User: The target is ribosome-binding factor A from a Terrabacteria group organism, possibly just one domain of it: MPSHKIAKISSDIARVISEILFEDARDEILKSITITGCKVARDLSYAKVYFTSLRDMDRKSLVKEVNEASSFIRGEVANRLDLRHTPILEFVYDESIEYAKNIEDIIKEIHEGD

The starting design is a 64-residue minibinder: QSRARRRRRARLIREAKKRYYDVLDEFLELKNSPESEADIDAIEIMLMILQELLRYILELEAAQ

In silico complex, binder last:
Amino acid sequence: MPSHKIAKISSDIARVISEILFEDARDEILKSITITGCKVARDLSYAKVYFTSLRDMDRKSLVKEVNEASSFIRGEVANRLDLRHTPILEFVYDESIEYAKNIEDIIKEIHEGD
Amino acid sequence: QSRARRRRRARLIREAKKRYYDVLDEFLELKNSPESEADIDAIEIMLMILQELLRYILELEAAQ
């Protein structure tokens, strides 16, 4: 599959999952998640879905909670996107978010140093 | 009065979600193909905006 089509499918999946979390999730933890990216295998068999959360909680517990909803979310993706095959979803925490959080901490330290 | 307040809140939630999705679309597109340091800075700013919008939406929903 061409790389630009994979990138579009990845963006579409990430966007749709965000909609599913807002509209269909009953869990307060799932509602506080921001989807930050998606990497899809070329054969559409598998996708890694990257996320972060507003909640300051144990990452292993958070990842476990989100992945327990993976089959439900996949079913909703299949209903909303016209794909030849809807990939199996694995949710992983977006480790790149920590540098953005550190920036806010640095700004606070500067203001408190005044 | 109560009914009007609930309709206003529902409209604010819908508008905030639309704005969240609009920023999310730009964020996801840019994060897949950053081309400069300005793009990296924009990605970080857009994430902050997304998190503030999400926080705002959750606060509005909790008030229902």
């Amino acid at each position: 599959m061409p790389s630009h089509k994979i990138a579009k499918i990845s963006s579409d999946i990430a966007r749709v999952i965000s909609e599913i979390l807002f509209e269909d999730a009953r869990d307060e933890i799932l509602k506080s998640i921001t989807i930050t990216g998606c990497k899809v295998a070329r054969d559409l068999s598998y996708a890694k879905v990257y996320f972060t959360s507003l909640r300051d909680m144990d990452r292993k517990s958070l990842v476990k909670e989100v992945n327990e909803a993976s089959s439900f979310i996949r079913g909703e993706v299949a209903n909303r996107l016209d794909l030849r095959h809807t990939p199996i979803l694995e949710f992983v925490y977006d480790e790149s978010i920590e540098y953005a959080k550190n920036i806010e901490d640095i700004i606070k330290e500067i203001h408190e140093g005044d | 009065q109560s009914r009007a307040r609930r309709r206003r809140r529902a409209r604010l939630i819908r508008e905030a979600k639309k704005r969240y999705y609009d920023v999310l679309d730009e964020f996801l597109e840019l994060k897949n193909s950053p081309e400069s340091e300005a793009d990296i800075d924009a990605i970080e700013i857009m994430l902050m905006i997304l998190q503030e919008l999400l926080r705002y939406i959750l606060e509005l929903e909790a008030a229902q």

How does it sit on the target?

Advisor: It uses two helices. The first lies against the target helix bearing Arg15 and Phe22 and reaches strand residues Thr34 and Thr36, while binder Lys31 forms a salt bridge with target Asp94. The second meets target Ser32, Leu54, Ile97 and Tyr99. All structures and outcomes here are computed, so each verdict is a prediction, not a measured affinity.

User: Take that design as the reference, to be replaced whenever a step improves on it. In the binder, Lys17 rests on target Phe22 and Glu44 on target Tyr99. Is p.Lys17Trp/p.Glu44Val predicted to bind more strongly or weakly?

Advisor: More weakly. Trp17 still meets target Phe22, but binder Tyr20, Tyr21 and Leu54 lose it, and Val44 lies against target Glu104 instead. The bulky tryptophan may crowd its neighbors, though neither mutation is isolated.

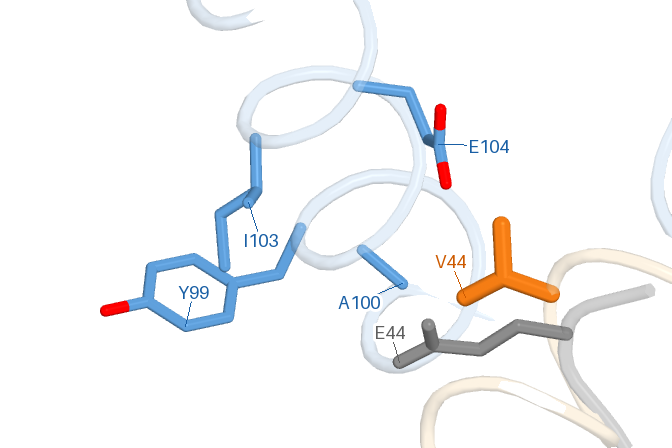
The p.Glu44Val site near target Tyr99 and Glu104, with the old side chain gray, the new one orange and target residues blue. Each close-up shows one of several predicted models, with close polar atoms joined by dashes; the text counts only contacts that most of the models share.

User: Binder Leu54, on the second helix, touches target Phe22, Ser32 and Leu54. Tighter or looser predicted binding after p.Leu54Gly?

Advisor: Looser. Glycine only grazes target Phe22, and binder Arg55 loses target Leu54. Removing the side chain probably leaves a hydrophobic patch uncovered, and glycine also tends to destabilize helices.

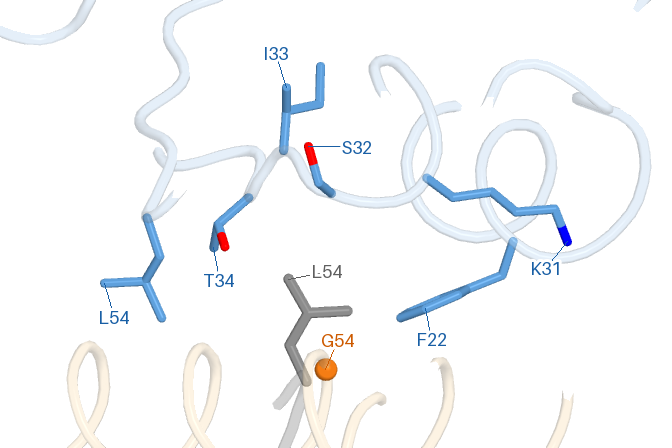
The p.Leu54Gly site with target Phe22, Ser32 and Leu54.

User: On the first helix, Phe27 touches target Thr36, and Leu28 touches target Ala14 and Thr36. Does p.Phe27Thr/p.Leu28Phe impair predicted binding?

Advisor: Yes, it does. Phe28 spreads across target Ser11, Ala14 and Ile35 through Gly37, while Thr27 has no lasting contact. The lost ring at 27 or the added bulk at 28 could be responsible.

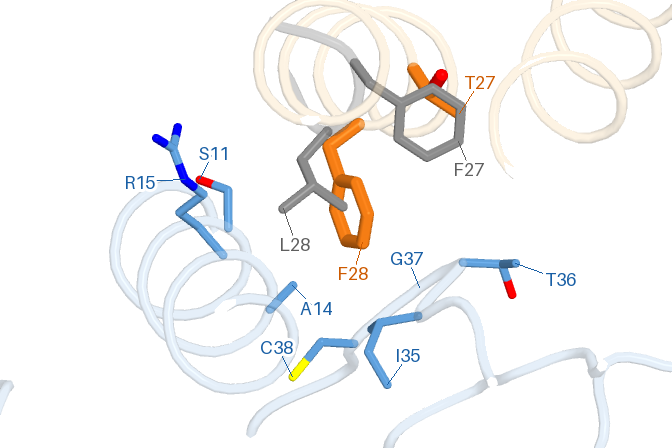
The p.Phe27Thr/p.Leu28Phe sites with target Ser11, Ala14 and Thr36.

User: Leu47, on the second helix, sits against target Ile97. Does p.Leu47Arg make a better binder in the prediction?

Advisor: No, a far worse one, with no reliable placement on the target. A long, positively charged side chain is presumably hard to accommodate beside that isoleucine.

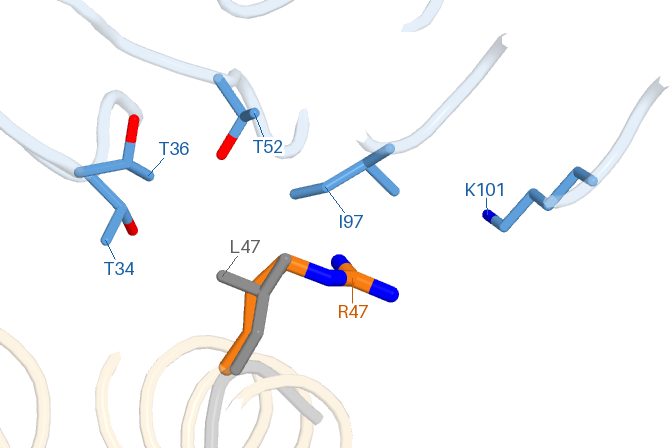
The p.Leu47Arg site with target Thr52, Ile97 and Lys101.

User: Binder Asp25 forms a salt bridge with target Arg15. Is p.Asp25Glu a predicted improvement over the reference?

Advisor: No, it's on par. The longer glutamate keeps the charge but has no steady partner, suggesting that this salt bridge contributes little.

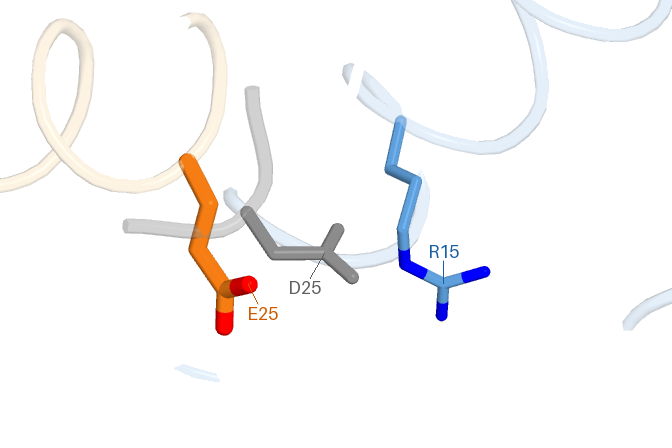
The p.Asp25Glu site with target Arg15.

User: Back to binder Lys17, against target Phe22. Would p.Lys17Leu be expected to raise or lower binding?

Advisor: Neither, most likely. Leucine also leans on target Phe22, although binder Tyr20 and Tyr21 lose that contact. The lysine's charge seems dispensable.

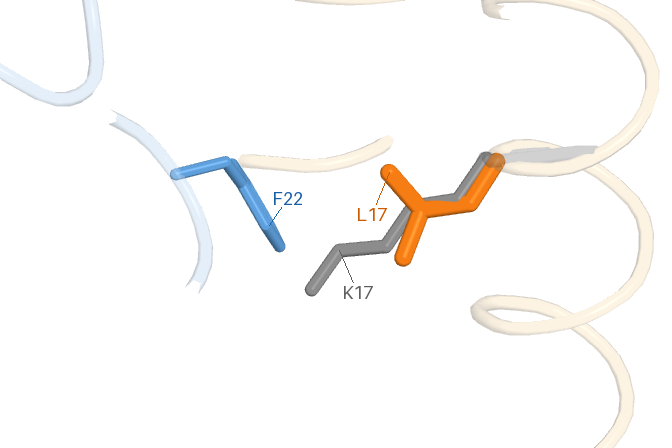
The p.Lys17Leu site with target Phe22.

User: Leu24, on the first helix, only brushes target Arg15, Ser18 and Ile35. With p.Leu24Phe, would you predict a stronger or weaker binder?

Advisor: Stronger, and it becomes the reference. Phe24 settles against those residues and target Ala14. The ring probably fills a space between the target's helix and strand that leucine barely reaches. That apparently outweighs losing binder Tyr20's hydrogen bond to target Thr34.

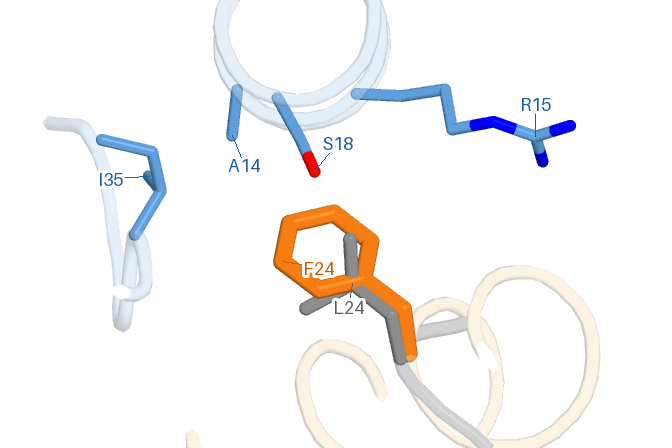
The p.Leu24Phe site with target Ala14, Arg15, Ser18 and Ile35, the old binder overlaid on the new pose.

User: Binder Leu47 now touches target Thr52 and Ile97. Tighter or looser modelled binding after p.Leu47His?

Advisor: Tighter, so His47 joins Phe24 in the reference. It keeps both contacts and adds a hydrogen bond to target Thr52. Binder Gln51 also bonds to the backbone of target Ser53, and binder Tyr20 and Asn32 regain their hydrogen bonds. A compact, largely neutral ring seems to supply polarity without arginine's length and charge.

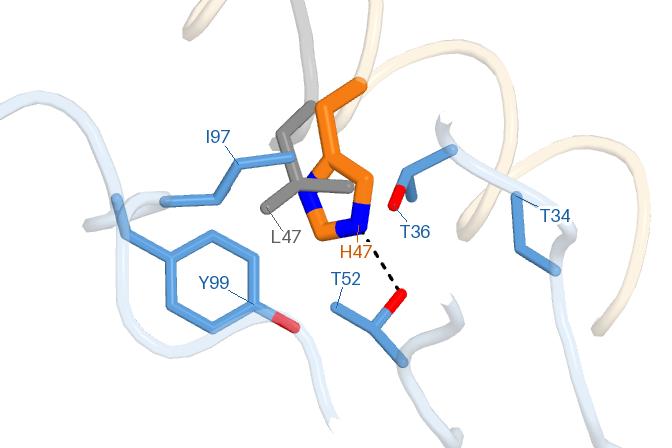
The p.Leu47His site with target Thr52 and Ile97.

User: Binder Tyr21 covers target Arg15, Ser18, Glu19 and Phe22, and binder Leu50 touches target Thr34. Does p.Tyr21Phe/p.Leu50Ile impair predicted binding?

Advisor: No, it stays about the same. Phe21 covers the same residues, while Ile50 hardly reaches target Thr34. The tyrosine's hydroxyl looks unnecessary, unless the mutations offset each other.

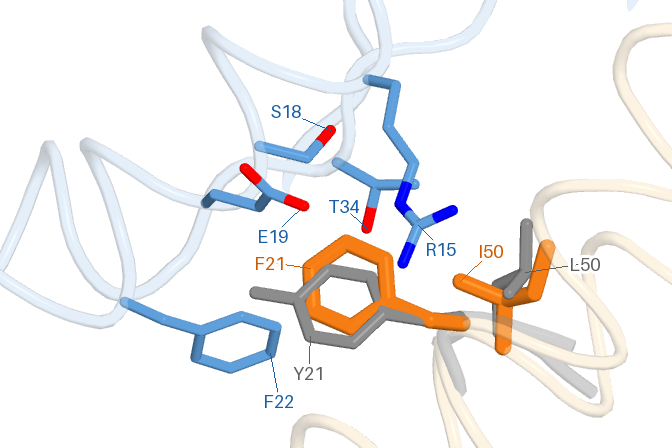
The p.Tyr21Phe/p.Leu50Ile sites with target Arg15, Glu19, Phe22 and Thr34.

User: Binder Lys17 still rests on target Phe22. Does p.Lys17Arg make a better predicted binder?

Advisor: No, it's much the same. Arginine keeps that contact and hydrogen-bonds to the same residue's backbone, but binder Tyr20 and Gln51 lose their hydrogen bonds. Gain and loss may cancel.

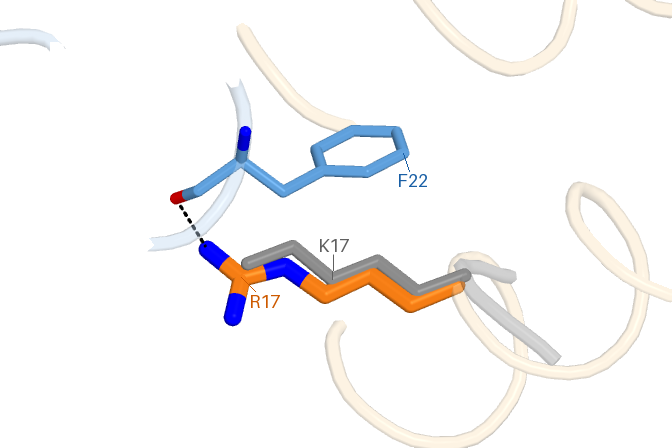
The p.Lys17Arg site with target Phe22.

User: Binder Leu28 lies against target Thr36. Is p.Leu28Trp a predicted improvement?

Advisor: No, it's a setback. Tryptophan also reaches target Ser11, Ala14, Gly37 and Cys38, but binder Phe24 loses target Ser18, and binder Asn32 its bond to target Ser11. Both aromatic replacements at 28 belong to poorer designs, so bulk here may disturb the neighbors' fit.

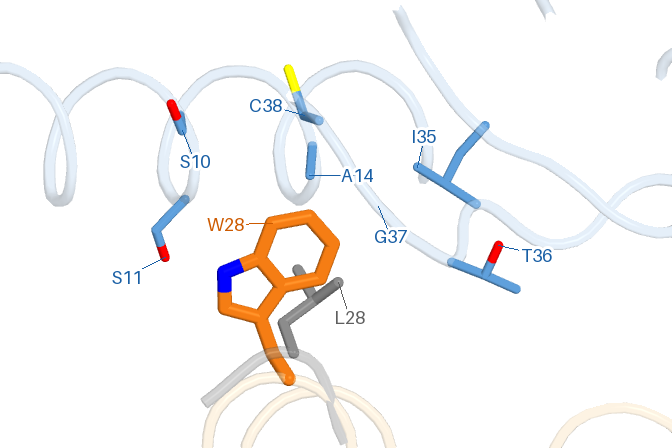
The p.Leu28Trp site with target Ser11, Ala14, Thr36 and Cys38.

User: Asn32, at the end of the first helix, hydrogen-bonds to target Ser11. Should p.Asn32Gln raise or lower predicted binding?

Advisor: Probably neither. The longer amide merely skims target Ala7 and Ser11, so that peripheral bond appears expendable.

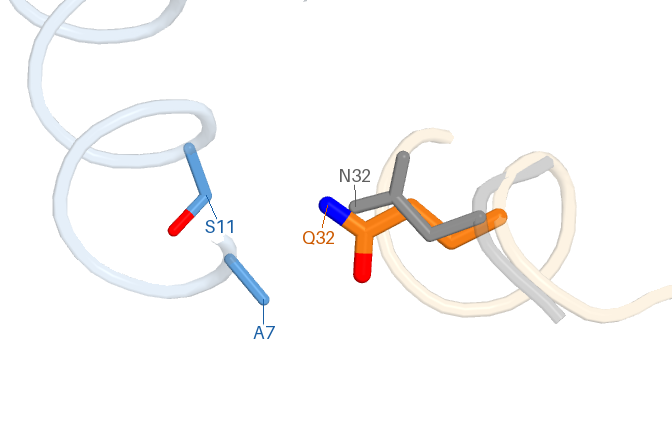
The p.Asn32Gln site with target Ala7 and Ser11.

User: Binder Tyr21 still spans target Arg15, Ser18, Glu19 and Phe22. Would p.Tyr21Gly give a stronger or weaker predicted binder?

Advisor: Far weaker, and no dependable bound arrangement emerges. Glycine offers no side chain to cover the target helix and may loosen the binder's own helix too.

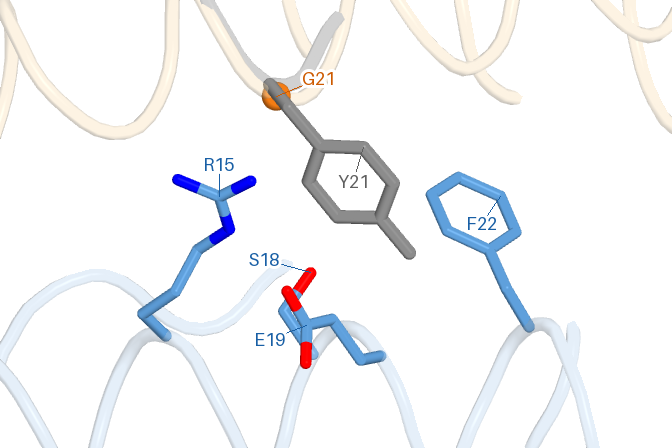
The p.Tyr21Gly variant overlaid on the reference pose, with target Arg15, Ser18, Glu19 and Phe22.

User: Met48, on the second helix, has no consistent target contact. Tighter or looser predicted binding after p.Met48Arg?

Advisor: Neither, really. Arginine reaches target Glu104 without forming a salt bridge, and binder Asn32 loses its hydrogen bond. This position probably lies too near the edge to matter much.

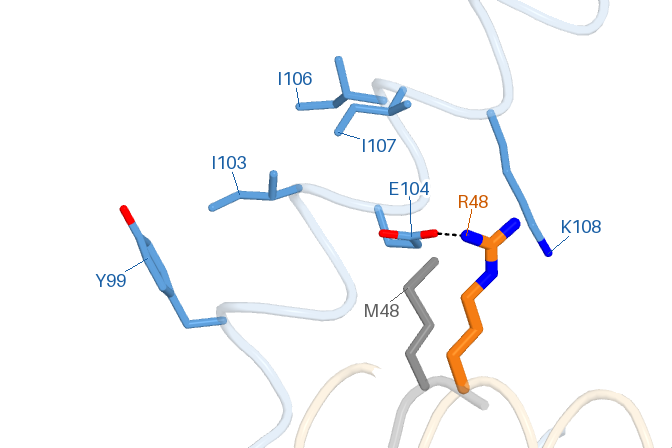
The p.Met48Arg site with target Tyr99 and Glu104.

User: Binder Lys17 and Leu54 both touch target Phe22, and the latter also meets target Ser32 and Leu54. Does p.Lys17Met/p.Leu54Gly impair predicted binding?

Advisor: Yes. Met17 stays on target Phe22, but Gly54 scarcely reaches it, and binder Leu50 loses target Thr34. New hydrogen bonds from binder Tyr21 don't compensate. Glycine is the likelier cause, since it is unfavorable alone in the earlier step.

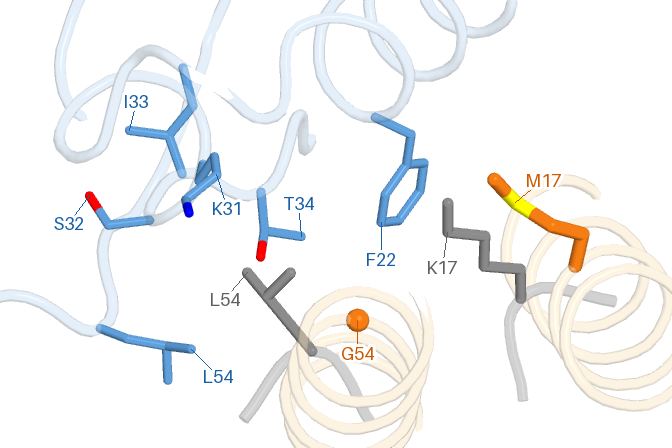
The p.Lys17Met/p.Leu54Gly variant with target Phe22, Ser32 and Leu54.

User: Tyr20, on the first helix, touches target Phe22 and hydrogen-bonds to target Thr34. Does p.Tyr20Trp make a better predicted binder?

Advisor: No, a comparable one. Tryptophan gives up the bond and lies against target Ser18 and Phe22. Its broader ring may make up the difference in this setting.

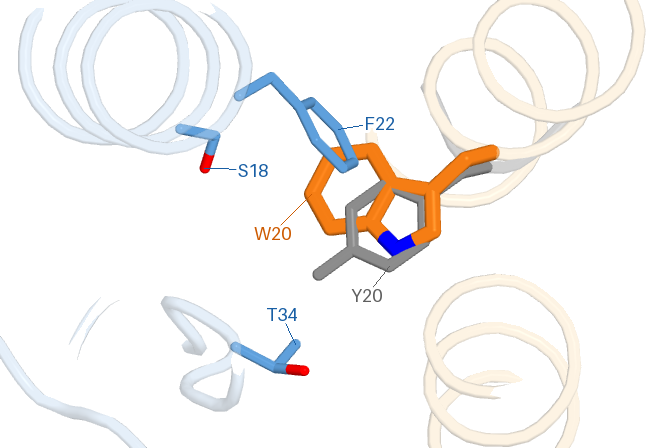
The p.Tyr20Trp site with target Ser18, Phe22 and Thr34.

User: Binder Glu44 now only grazes target Tyr99 and Ala100. Is p.Glu44Phe a predicted improvement?

Advisor: No, it's level with the reference. The ring rests on target Ala100 and Lys101, while binder Tyr20 loses its hydrogen bond. Extra contact with this loop seems to offer little.

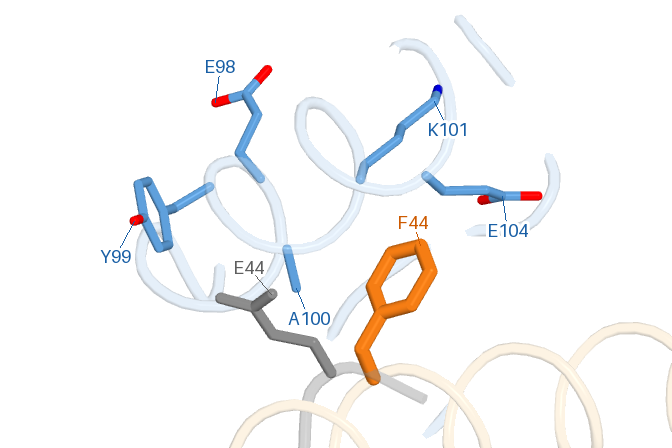
The p.Glu44Phe site with target Tyr99, Ala100 and Lys101.

User: Binder Arg5 has no steady target contact, while Tyr21 covers target Arg15, Ser18, Glu19 and Phe22. Would p.Arg5Glu/p.Tyr21Leu be expected to raise or lower binding?

Advisor: Raise it, most likely, and both mutations enter the reference. Leu21 touches just target Glu19 and Phe22, binder Asp25 settles against target Arg15, and Glu5 stays off the interface. Leucine may provide enough hydrophobic cover, and glutamate may ease repulsion in the binder's arginine-rich beginning. The contacts don't explain the gain, and neither mutation can be credited alone.

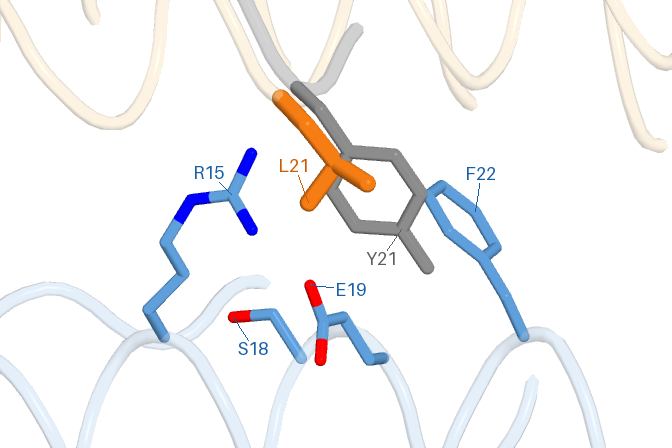
The p.Tyr21Leu site with target Arg15, Ser18, Glu19 and Phe22.

User: In this reference, binder Tyr20 still touches target Phe22 and bonds to target Thr34. Would p.Tyr20Trp now give a stronger or weaker predicted binder?

Advisor: Weaker, so Tyr20 stays. Tryptophan again meets target Ser18 and Phe22 without the hydrogen bond, so its contacts don't explain the different outcome. Perhaps tyrosine matters more with leucine next door.

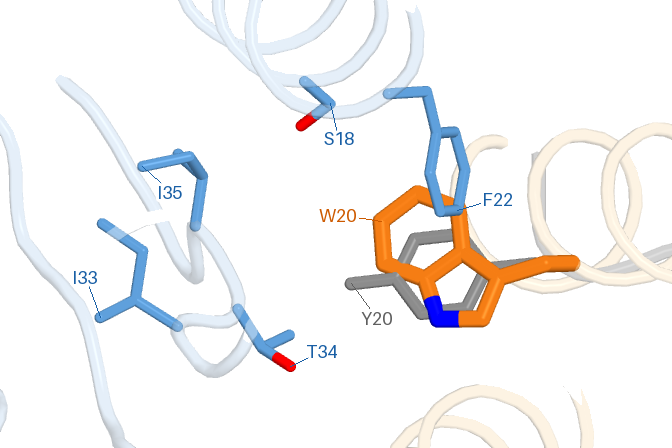
The p.Tyr20Trp site with target Ser18, Phe22 and Thr34.

User: Which design is best overall?

Advisor: The one carrying p.Arg5Glu/p.Tyr21Leu/p.Leu24Phe/p.Leu47His. It is predicted to bind far better than the start, with a confidently modelled interface.

Its sequence is: QSRAERRRRARLIREAKKRYLDVFDEFLELKNSPESEADIDAIEIMHMILQELLRYILELEAAQ

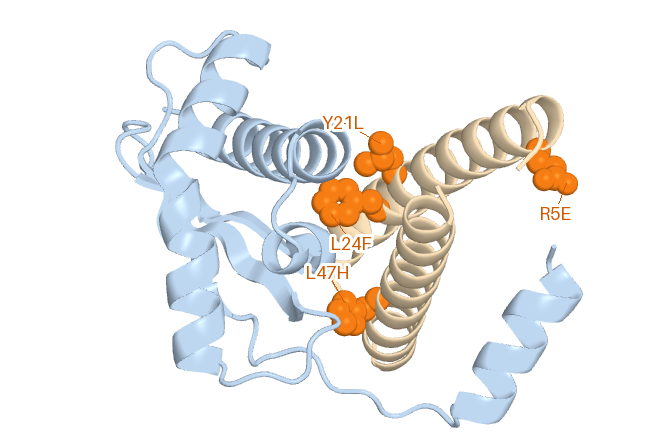
The final complex, with the target pale blue, the binder pale orange and side chains that differ from the start as orange spheres.

User: What does this target want from a binder?

Advisor: The predictions favor phenylalanine at binder position 24, between the target helix and Ile35, and histidine at 47, bonding to target Thr52 while touching Ile97. They favor a hydrophobic side chain at 21, against target Glu19 and Phe22, though it needn't be aromatic. They also support keeping binder Leu54 against target Ser32 and Leu54, and Tyr20 between target Phe22 and Thr34.

Binder Phe27 and Lys31 sit by target Thr36, with the lysine pairing with target Asp94, but neither is changed on its own. Binder positions 17, 25, 32, 44 and 48 tolerate some substitutions without a predicted gain.

The predictions argue against glycine at 21 or 54, arginine at 47, large aromatics at 28, and tryptophan at 20 in the best design. They appear to reward a side chain that fits its site without displacing its neighbors, since touching more of the target is not enough.